Engineer: The target is the beta-like region of a DNA polymerase from Methanospirillum: MNRDQEGFSSDEKVIFNVIYSYASQIQEKYGEKIKRVILFGSWARGEGNSGSDVDLLVITSKLPIKSKIDIIGTACSFFTKTNVYLSIKVFSEDEFEQERDFSFIKTVIMEGKQIA

The starting antibody Fv, with heavy (HC) and light (LC) chains each numbered sequentially, is: VH: EVQLQESGPSLVKPSQTLSLTCSVTGDSVSSQSWSWIRKFPGNKLEYMGYIDYEGDAYYHPSLKSRISITRDTSKNQYYLQLNSVTTEDTATYYCARYTLRYWGQGTSVTVSS VL: DIVLTQSPATLSVTPGDSVSLSCRASQSVDKNLHWYQQKSHESPRLLIKYAFLRLSGIPSRFSGSGSGTDFTLSINSVETEDFGMYFCQQSSSSPRTFGGGTKLEIK

The two are predicted to dock like this:
């Protein structure tokens, strides 16, 4: 397996380019209201393949529902352009802390990789 | 194509207010966040602050007592106002989109009596 | 504030040489480190975002690496158009800060 200096395979490089481009695009609009972008799921575990969704948790300051829909909807344009499906969940900081003991957030904490 | 252009005076006297305009084309000021950066003599860059898509502004702590960033979405412009300037505010001023992908050409401002 | 220290301050090279420019952060910025080029009388130009992602249109001779506190911008086979200032910038915490720059100049 050929890996670059960052330890990425060719396929992982494509996936991370898409992830970071998405992160940059939402930061352009929402600025510091985007608190964290966390990769989780199979790609975070190093088990991702071409059939795997790219699972992202976006942690924000408190935002109206219209903004949360916009953040999720921004990911849709990446599928058309790159054939990479970004599966986005949006939590406020407060929601993330309130749900810390629930299985979903526990999984993100255990395996997640902070992207931005 | 996103383009930004700074405009304003090139010379300001000490204790006065520096006012600059950034005109944006190819994008909407109301749909993104927009920054001001300055470069001092000697190549030191300072991120001054930004205005977000809702019109809320965020400032470098060292400037927040005298800086104001505002916008006019109908003109597709945003503005820098820096009060009580001194010769230490002499710099090239840039407007840029929030992630600094797109920059204006810069405008040189000298603070001198 | 996160302080970014760039070294060397000046790097004198002949076209065709390969070079590495260093940026060191006073605390971890993860991969939230970006590289800019600024030539005389021009605005800064974003080259690399998130430590390693080269922007579209940037020549492949530019590459970035690092994470945490230590970052490198590499230029393979410097061309005459590459001479100028190079800045790193962090977006991990407020306020966003820049390094002091490295001047790449012809020997």

Analyst: Every structure and every gain, loss or tie described here is computed rather than measured.

Engineer: The first round changes HC Asp52 to Glu, HC Arg101 to Leu, LC Tyr50 to Asn and LC Ser94 to Lys. How does it fare?

Analyst: It comes out behind the starting design in the prediction and is dropped. HC Glu52 keeps the salt bridge to target Lys33, and HC Leu101 loses only a glancing contact with target Glu28. LC Asn50 still rests on target Tyr20 and LC Lys94 on target Glu32, but the hydrogen bonds to target Gln27 and Glu32 are gone. Those losses may outweigh new contacts from HC Tyr58 and LC Lys49.

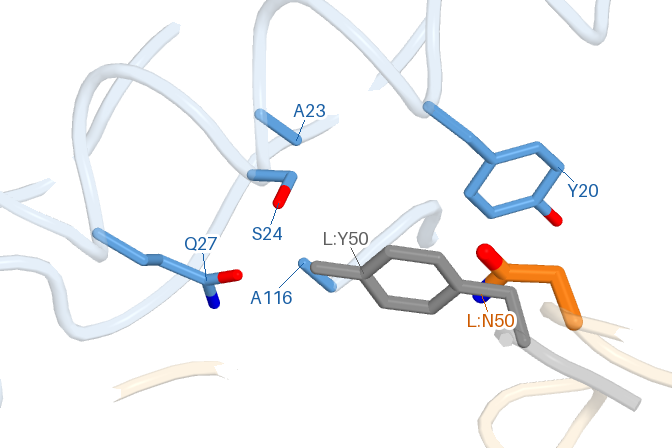
LC Tyr50 to Asn, with the old side chain gray, the new one orange, and target residues including Tyr20 and Gln27 blue. Dashes in these pictures mark polar contacts in a single prediction; a bond that most other predictions lack is treated as absent in the text.

Engineer: What about HC Arg97 to Glu with LC Asp30 to Glu, LC Tyr50 to Phe and LC Phe52 to Leu?

Analyst: That set is predicted to weaken binding greatly. No reliable bound arrangement emerges, so only the old contacts offer clues. HC Arg97 forms a salt bridge with target Glu28, which a glutamate would probably repel. The LC mutations also remove the hydroxyl that bonds to target Gln27 and a ring lying against target Phe8 and Tyr20.

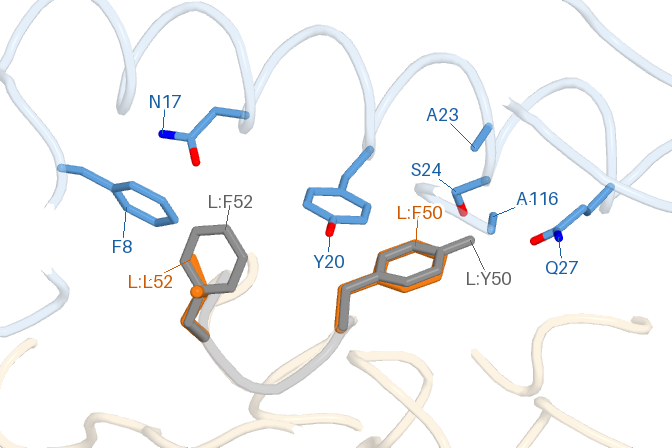
LC Tyr50 to Phe and LC Phe52 to Leu, with target Phe8, Tyr20 and Gln27.

Engineer: And HC Gln32 to Arg alone?

Analyst: The prediction is level with the start. Glutamine grazes target Glu28 and Lys29, while arginine settles against Glu28. Elsewhere, LC Lys31 trades its salt bridge with target Glu6 for contact with target Tyr20, so gains and losses may cancel.

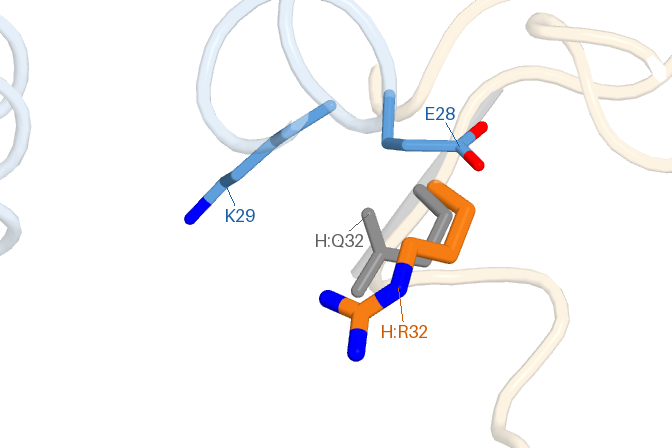
HC Gln32 to Arg beside target Glu28 and Lys29.

Engineer: What does HC Arg101 to Ser do?

Analyst: Predicted binding stays about the same. Serine hydrogen-bonds to target Glu28, which arginine only brushes. HC Ser33, Arg97, Tyr98 and Thr99 already hold that glutamate, so another partner may add little.

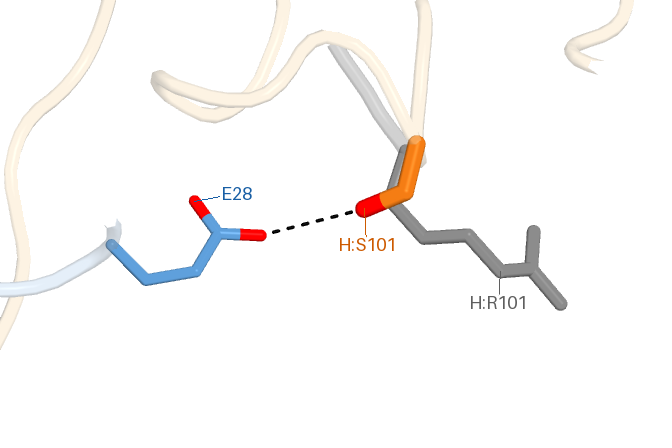
HC Arg101 to Ser beside target Glu28.

Engineer: In the same loop, how about HC Tyr98 to Thr?

Analyst: It is expected to hurt badly. Tyrosine lies across target Gln27, Glu28 and Gly31, with a backbone hydrogen bond to Glu28. With threonine, the antibody cannot be placed with confidence. A short, branched side chain probably cannot cover the end of this helix as the ring does.

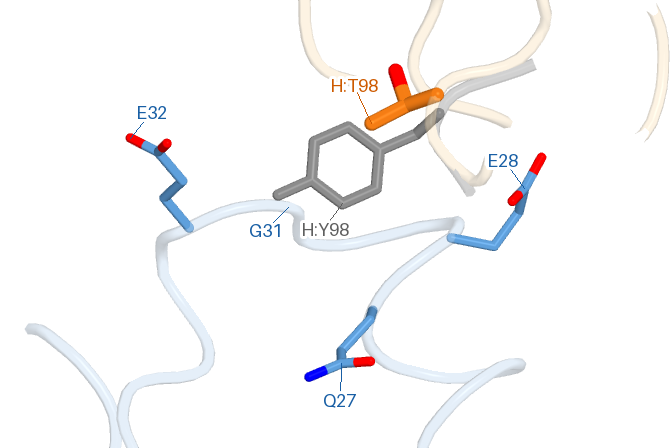
HC Tyr98 to Thr with target Gln27, Glu28 and Gly31.

Engineer: Suppose we combine HC Ser33 to Ile, HC Tyr58 to Gln, HC Arg97 to Trp and LC Tyr50 to Ser?

Analyst: The combination falls far behind in the prediction, leaving the start as the best design so far. There is no dependable model of the complex. HC Ser33 normally bonds to the backbone of target Glu28 and Lys29, where isoleucine may be too bulky. The side chains that pair with target Glu28 and Gln27 are replaced too, so no single mutation can be blamed.

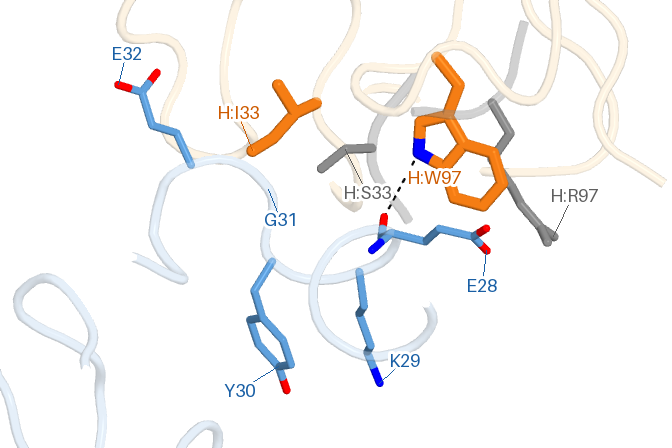
HC Ser33 to Ile and HC Arg97 to Trp, with target Glu28 through Glu32.

Engineer: What happens with HC Arg101 to Ile?

Analyst: No real change is predicted. Both side chains only skim target Glu28. Since serine also ties, this position seems indifferent to charge and shape.

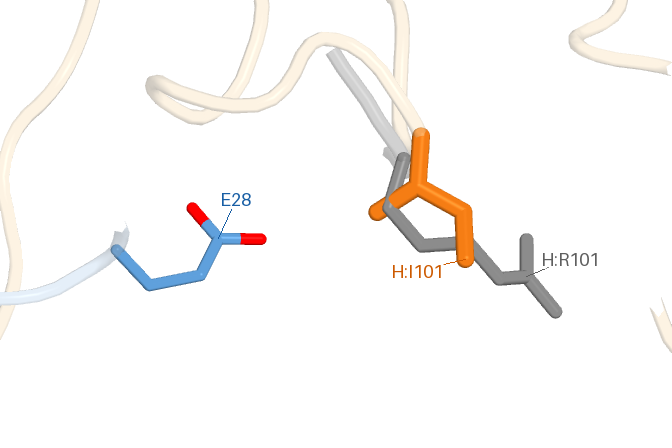
HC Arg101 to Ile near target Glu28.

Engineer: And LC Lys31 to Arg?

Analyst: This is predicted to strengthen binding, and it becomes the best design so far. Arginine keeps the salt bridge to target Glu6 and adds packing against target Phe8. Its flat, charged tip plausibly suits a spot where an acid sits beside an aromatic ring.

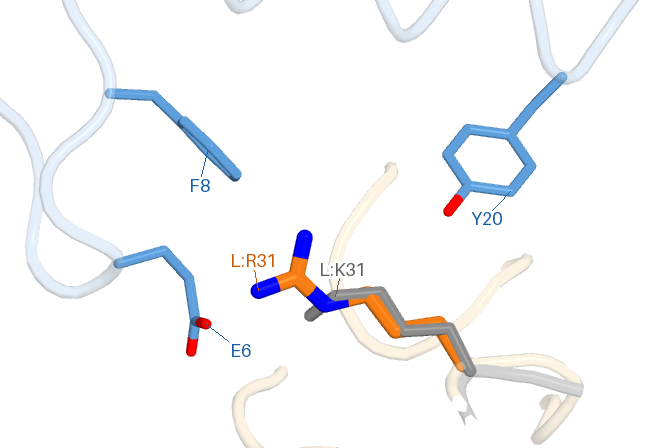
LC Lys31 to Arg with target Glu6, Phe8 and Tyr20.

Engineer: With that carried forward, what about HC Tyr58 to Gln by itself?

Analyst: It ties in the prediction and is not kept. A faint contact with target Lys33 gives way to an equally faint one with target Glu32. This suggests that the other mutations drove the sixth round's setback.

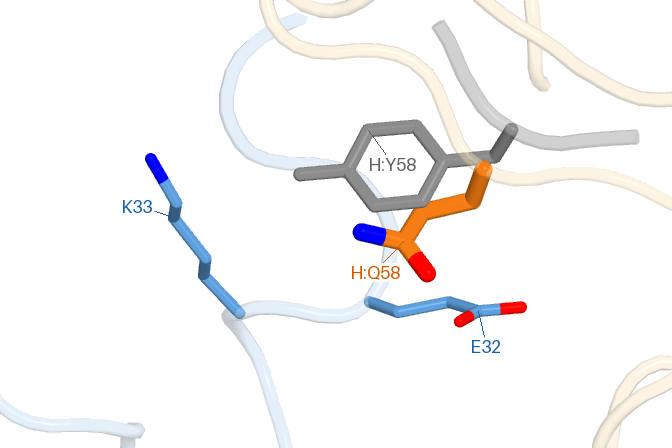
HC Tyr58 to Gln near target Glu32 and Lys33.

Engineer: How does LC Asp30 to Leu compare?

Analyst: It comes out ahead in the prediction and joins LC Arg31 in the best design so far. Aspartate hardly reaches target Gln114, whereas leucine sits against it. A nonpolar side chain probably covers that surface at less cost than a charge that must shed water.

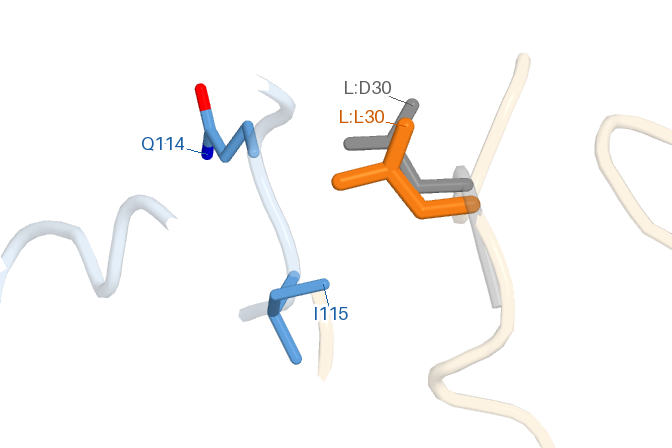
LC Asp30 to Leu with target Gln114 and Ile115.

Engineer: What about HC Ser31 to Glu?

Analyst: The expected effect is neutral, so serine stays. A marginal contact with target Lys29 becomes a salt bridge, but water may compete for both charges and leave little net gain.

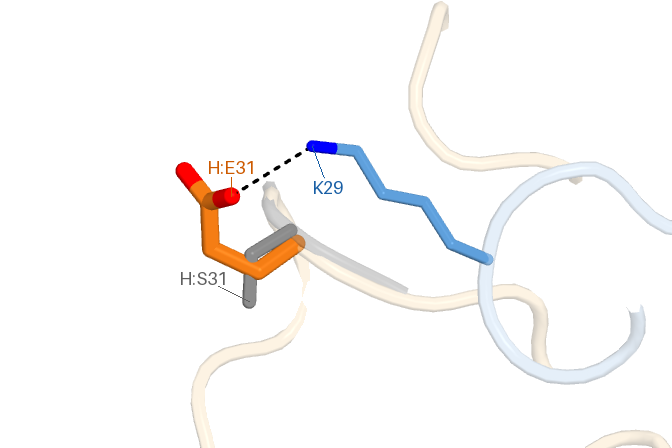
HC Ser31 to Glu beside target Lys29.

Engineer: The next round has HC Ser33 to Leu, HC Tyr53 to Phe, HC Thr99 to Ser and LC Arg31 to Leu. What happens?

Analyst: Binding is predicted to weaken sharply, and none is kept. HC Leu33 touches target Lys29 but loses the hydrogen bonds to the target backbone. HC Ser99 still bonds to target Glu28, without threonine's packing or backbone bond, and HC Arg97 and Tyr98 also lose contacts there. HC Phe53 gives up the bond to target Ser67, and LC Leu31 loses target Glu6 and Phe8. The loosening around target Glu28 is a plausible cause, though it is not isolated.

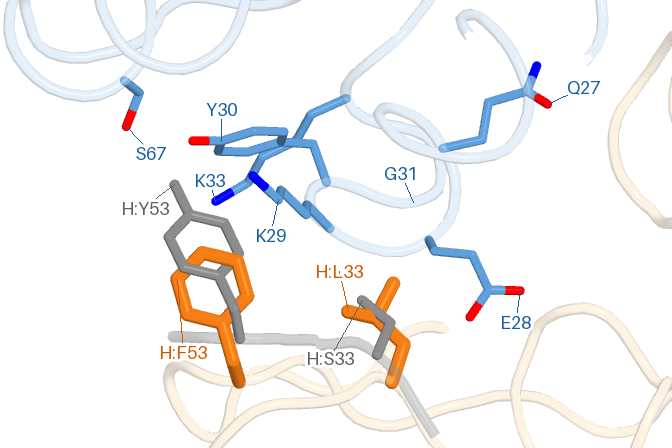
HC Ser33 to Leu and HC Tyr53 to Phe, with target Glu28, Lys29, Tyr30 and Ser67.

Engineer: And LC Ser94 to Thr?

Analyst: It draws level in the prediction and is set aside. Threonine preserves the hydrogen bond to target Glu32 and adds some packing there, apparently too little to matter.

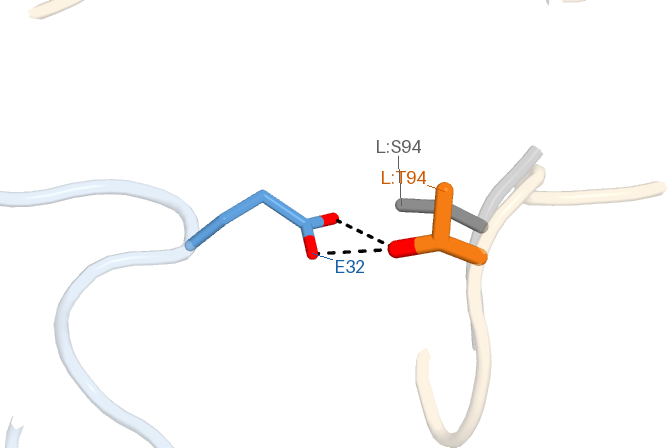
LC Ser94 to Thr beside target Glu32.

Engineer: What of HC Asp52 to Met, HC Tyr58 to His, HC Arg101 to Lys and LC Leu30 to Val?

Analyst: Together they leave predicted binding about unchanged, so the best design so far stands. HC Met52 swaps the salt bridge with target Lys33 for packing against target Tyr30 and Lys33. HC His58 and Lys101 make no lasting contact, while LC Val30 still meets target Gln114. LC Asn32 and Arg96 gain contacts with target Ala116 and Glu32, respectively, so added packing may offset the lost charge pair.

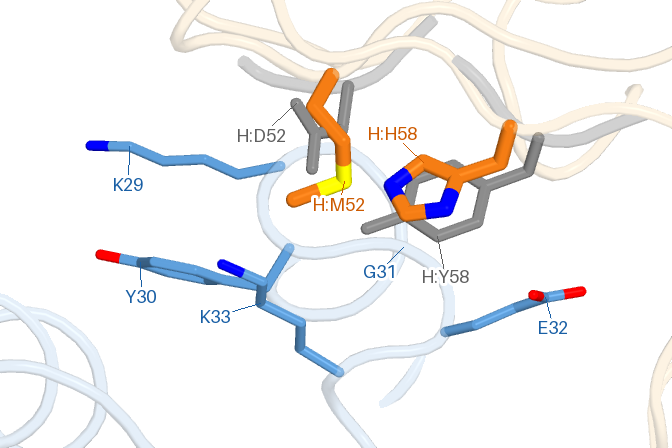
HC Asp52 to Met and HC Tyr58 to His, with target Tyr30, Glu32 and Lys33.

Engineer: How about HC Tyr53 to Phe, HC Arg101 to Glu, LC Leu53 to Ile and LC Ser92 to Leu?

Analyst: This set is expected to help, and all four are carried forward. LC Leu92 reaches target Ala116, where serine had no stable contact. LC Asn32 also meets that alanine and bonds to the backbone of target Ile115. HC Phe53 stays on target Lys29 and Tyr30 without the Ser67 bond, LC Ile53 stays on target Asn17 and Tyr20, and HC Glu101 has no steady partner. Better coverage of the target's C-terminal end may explain the gain, but no mutation can take sole credit.

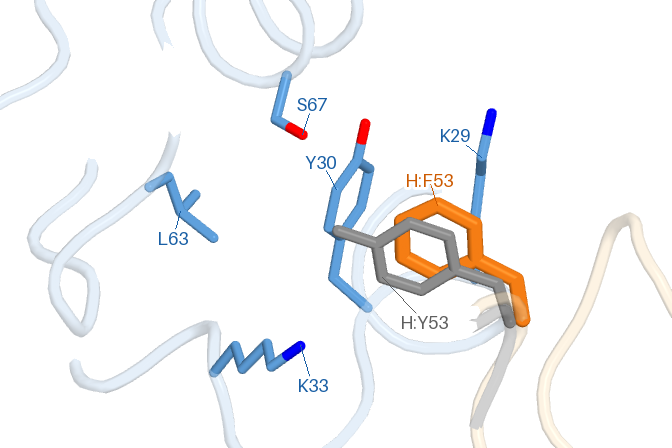
HC Tyr53 to Phe with target Lys29, Tyr30 and Ser67.

Engineer: And HC Tyr50 to Ala?

Analyst: The prediction hardly moves, and tyrosine stays. Alanine loses the packing against target Gly31 and Glu32 and the bond to the latter's backbone, while HC Gln32 and Tyr98 stop packing against target Glu28. Neighbors may compensate: HC Ser33 bonds to the backbone of target Gly31, and HC Tyr58 and Tyr98 engage target Glu32.

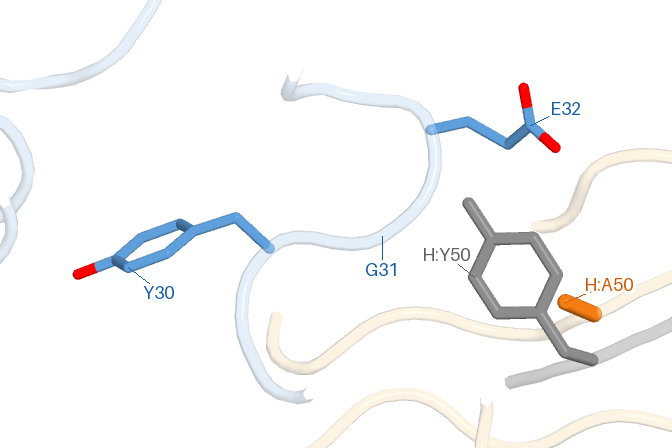
HC Tyr50 to Ala with target Tyr30, Gly31 and Glu32.

Engineer: Which design is best overall?

Analyst: It carries HC Tyr53 to Phe, HC Arg101 to Glu, LC Asp30 to Leu, LC Lys31 to Arg, LC Leu53 to Ile and LC Ser92 to Leu. It comes out far ahead of the start in the prediction, with a confidently modelled interface.

Its sequence is: VH: EVQLQESGPSLVKPSQTLSLTCSVTGDSVSSQSWSWIRKFPGNKLEYMGYIDFEGDAYYHPSLKSRISITRDTSKNQYYLQLNSVTTEDTATYYCARYTLEYWGQGTSVTVSS VL: DIVLTQSPATLSVTPGDSVSLSCRASQSVLRNLHWYQQKSHESPRLLIKYAFIRLSGIPSRFSGSGSGTDFTLSINSVETEDFGMYFCQQSLSSPRTFGGGTKLEIK

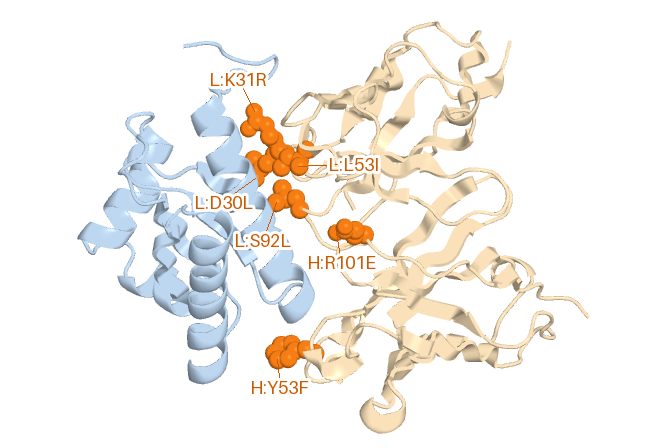
The whole final complex, with the target pale blue, the antibody pale orange and the mutated side chains as orange spheres.

Engineer: So what does this target want from a binder?

Analyst: The predictions favor a close grip on target Glu28, with a small residue at HC 33, arginine at HC 97, an aromatic ring at HC 98 and threonine at HC 99. Of these, only HC Tyr98 is tested alone. Around that core, HC Asp52, Glu54 and Asp56 pair with target Lys33, while LC Tyr50 and Phe52 cover target Tyr20, the tyrosine also bonding to target Gln27.

The predicted gains go with added LC packing: arginine at LC 31 for target Glu6 and Phe8, a nonpolar residue at LC 30 for target Gln114, and probably leucine at LC 92 for target Ala116. HC 50, 58 and 101 tolerate change, and extra polar contacts from HC 31 or 101 bring no clear benefit. The predictions argue against shrinking HC Tyr98 and, less certainly, against adding bulk at HC 33, removing the positive charge at HC 97 or replacing LC Tyr50.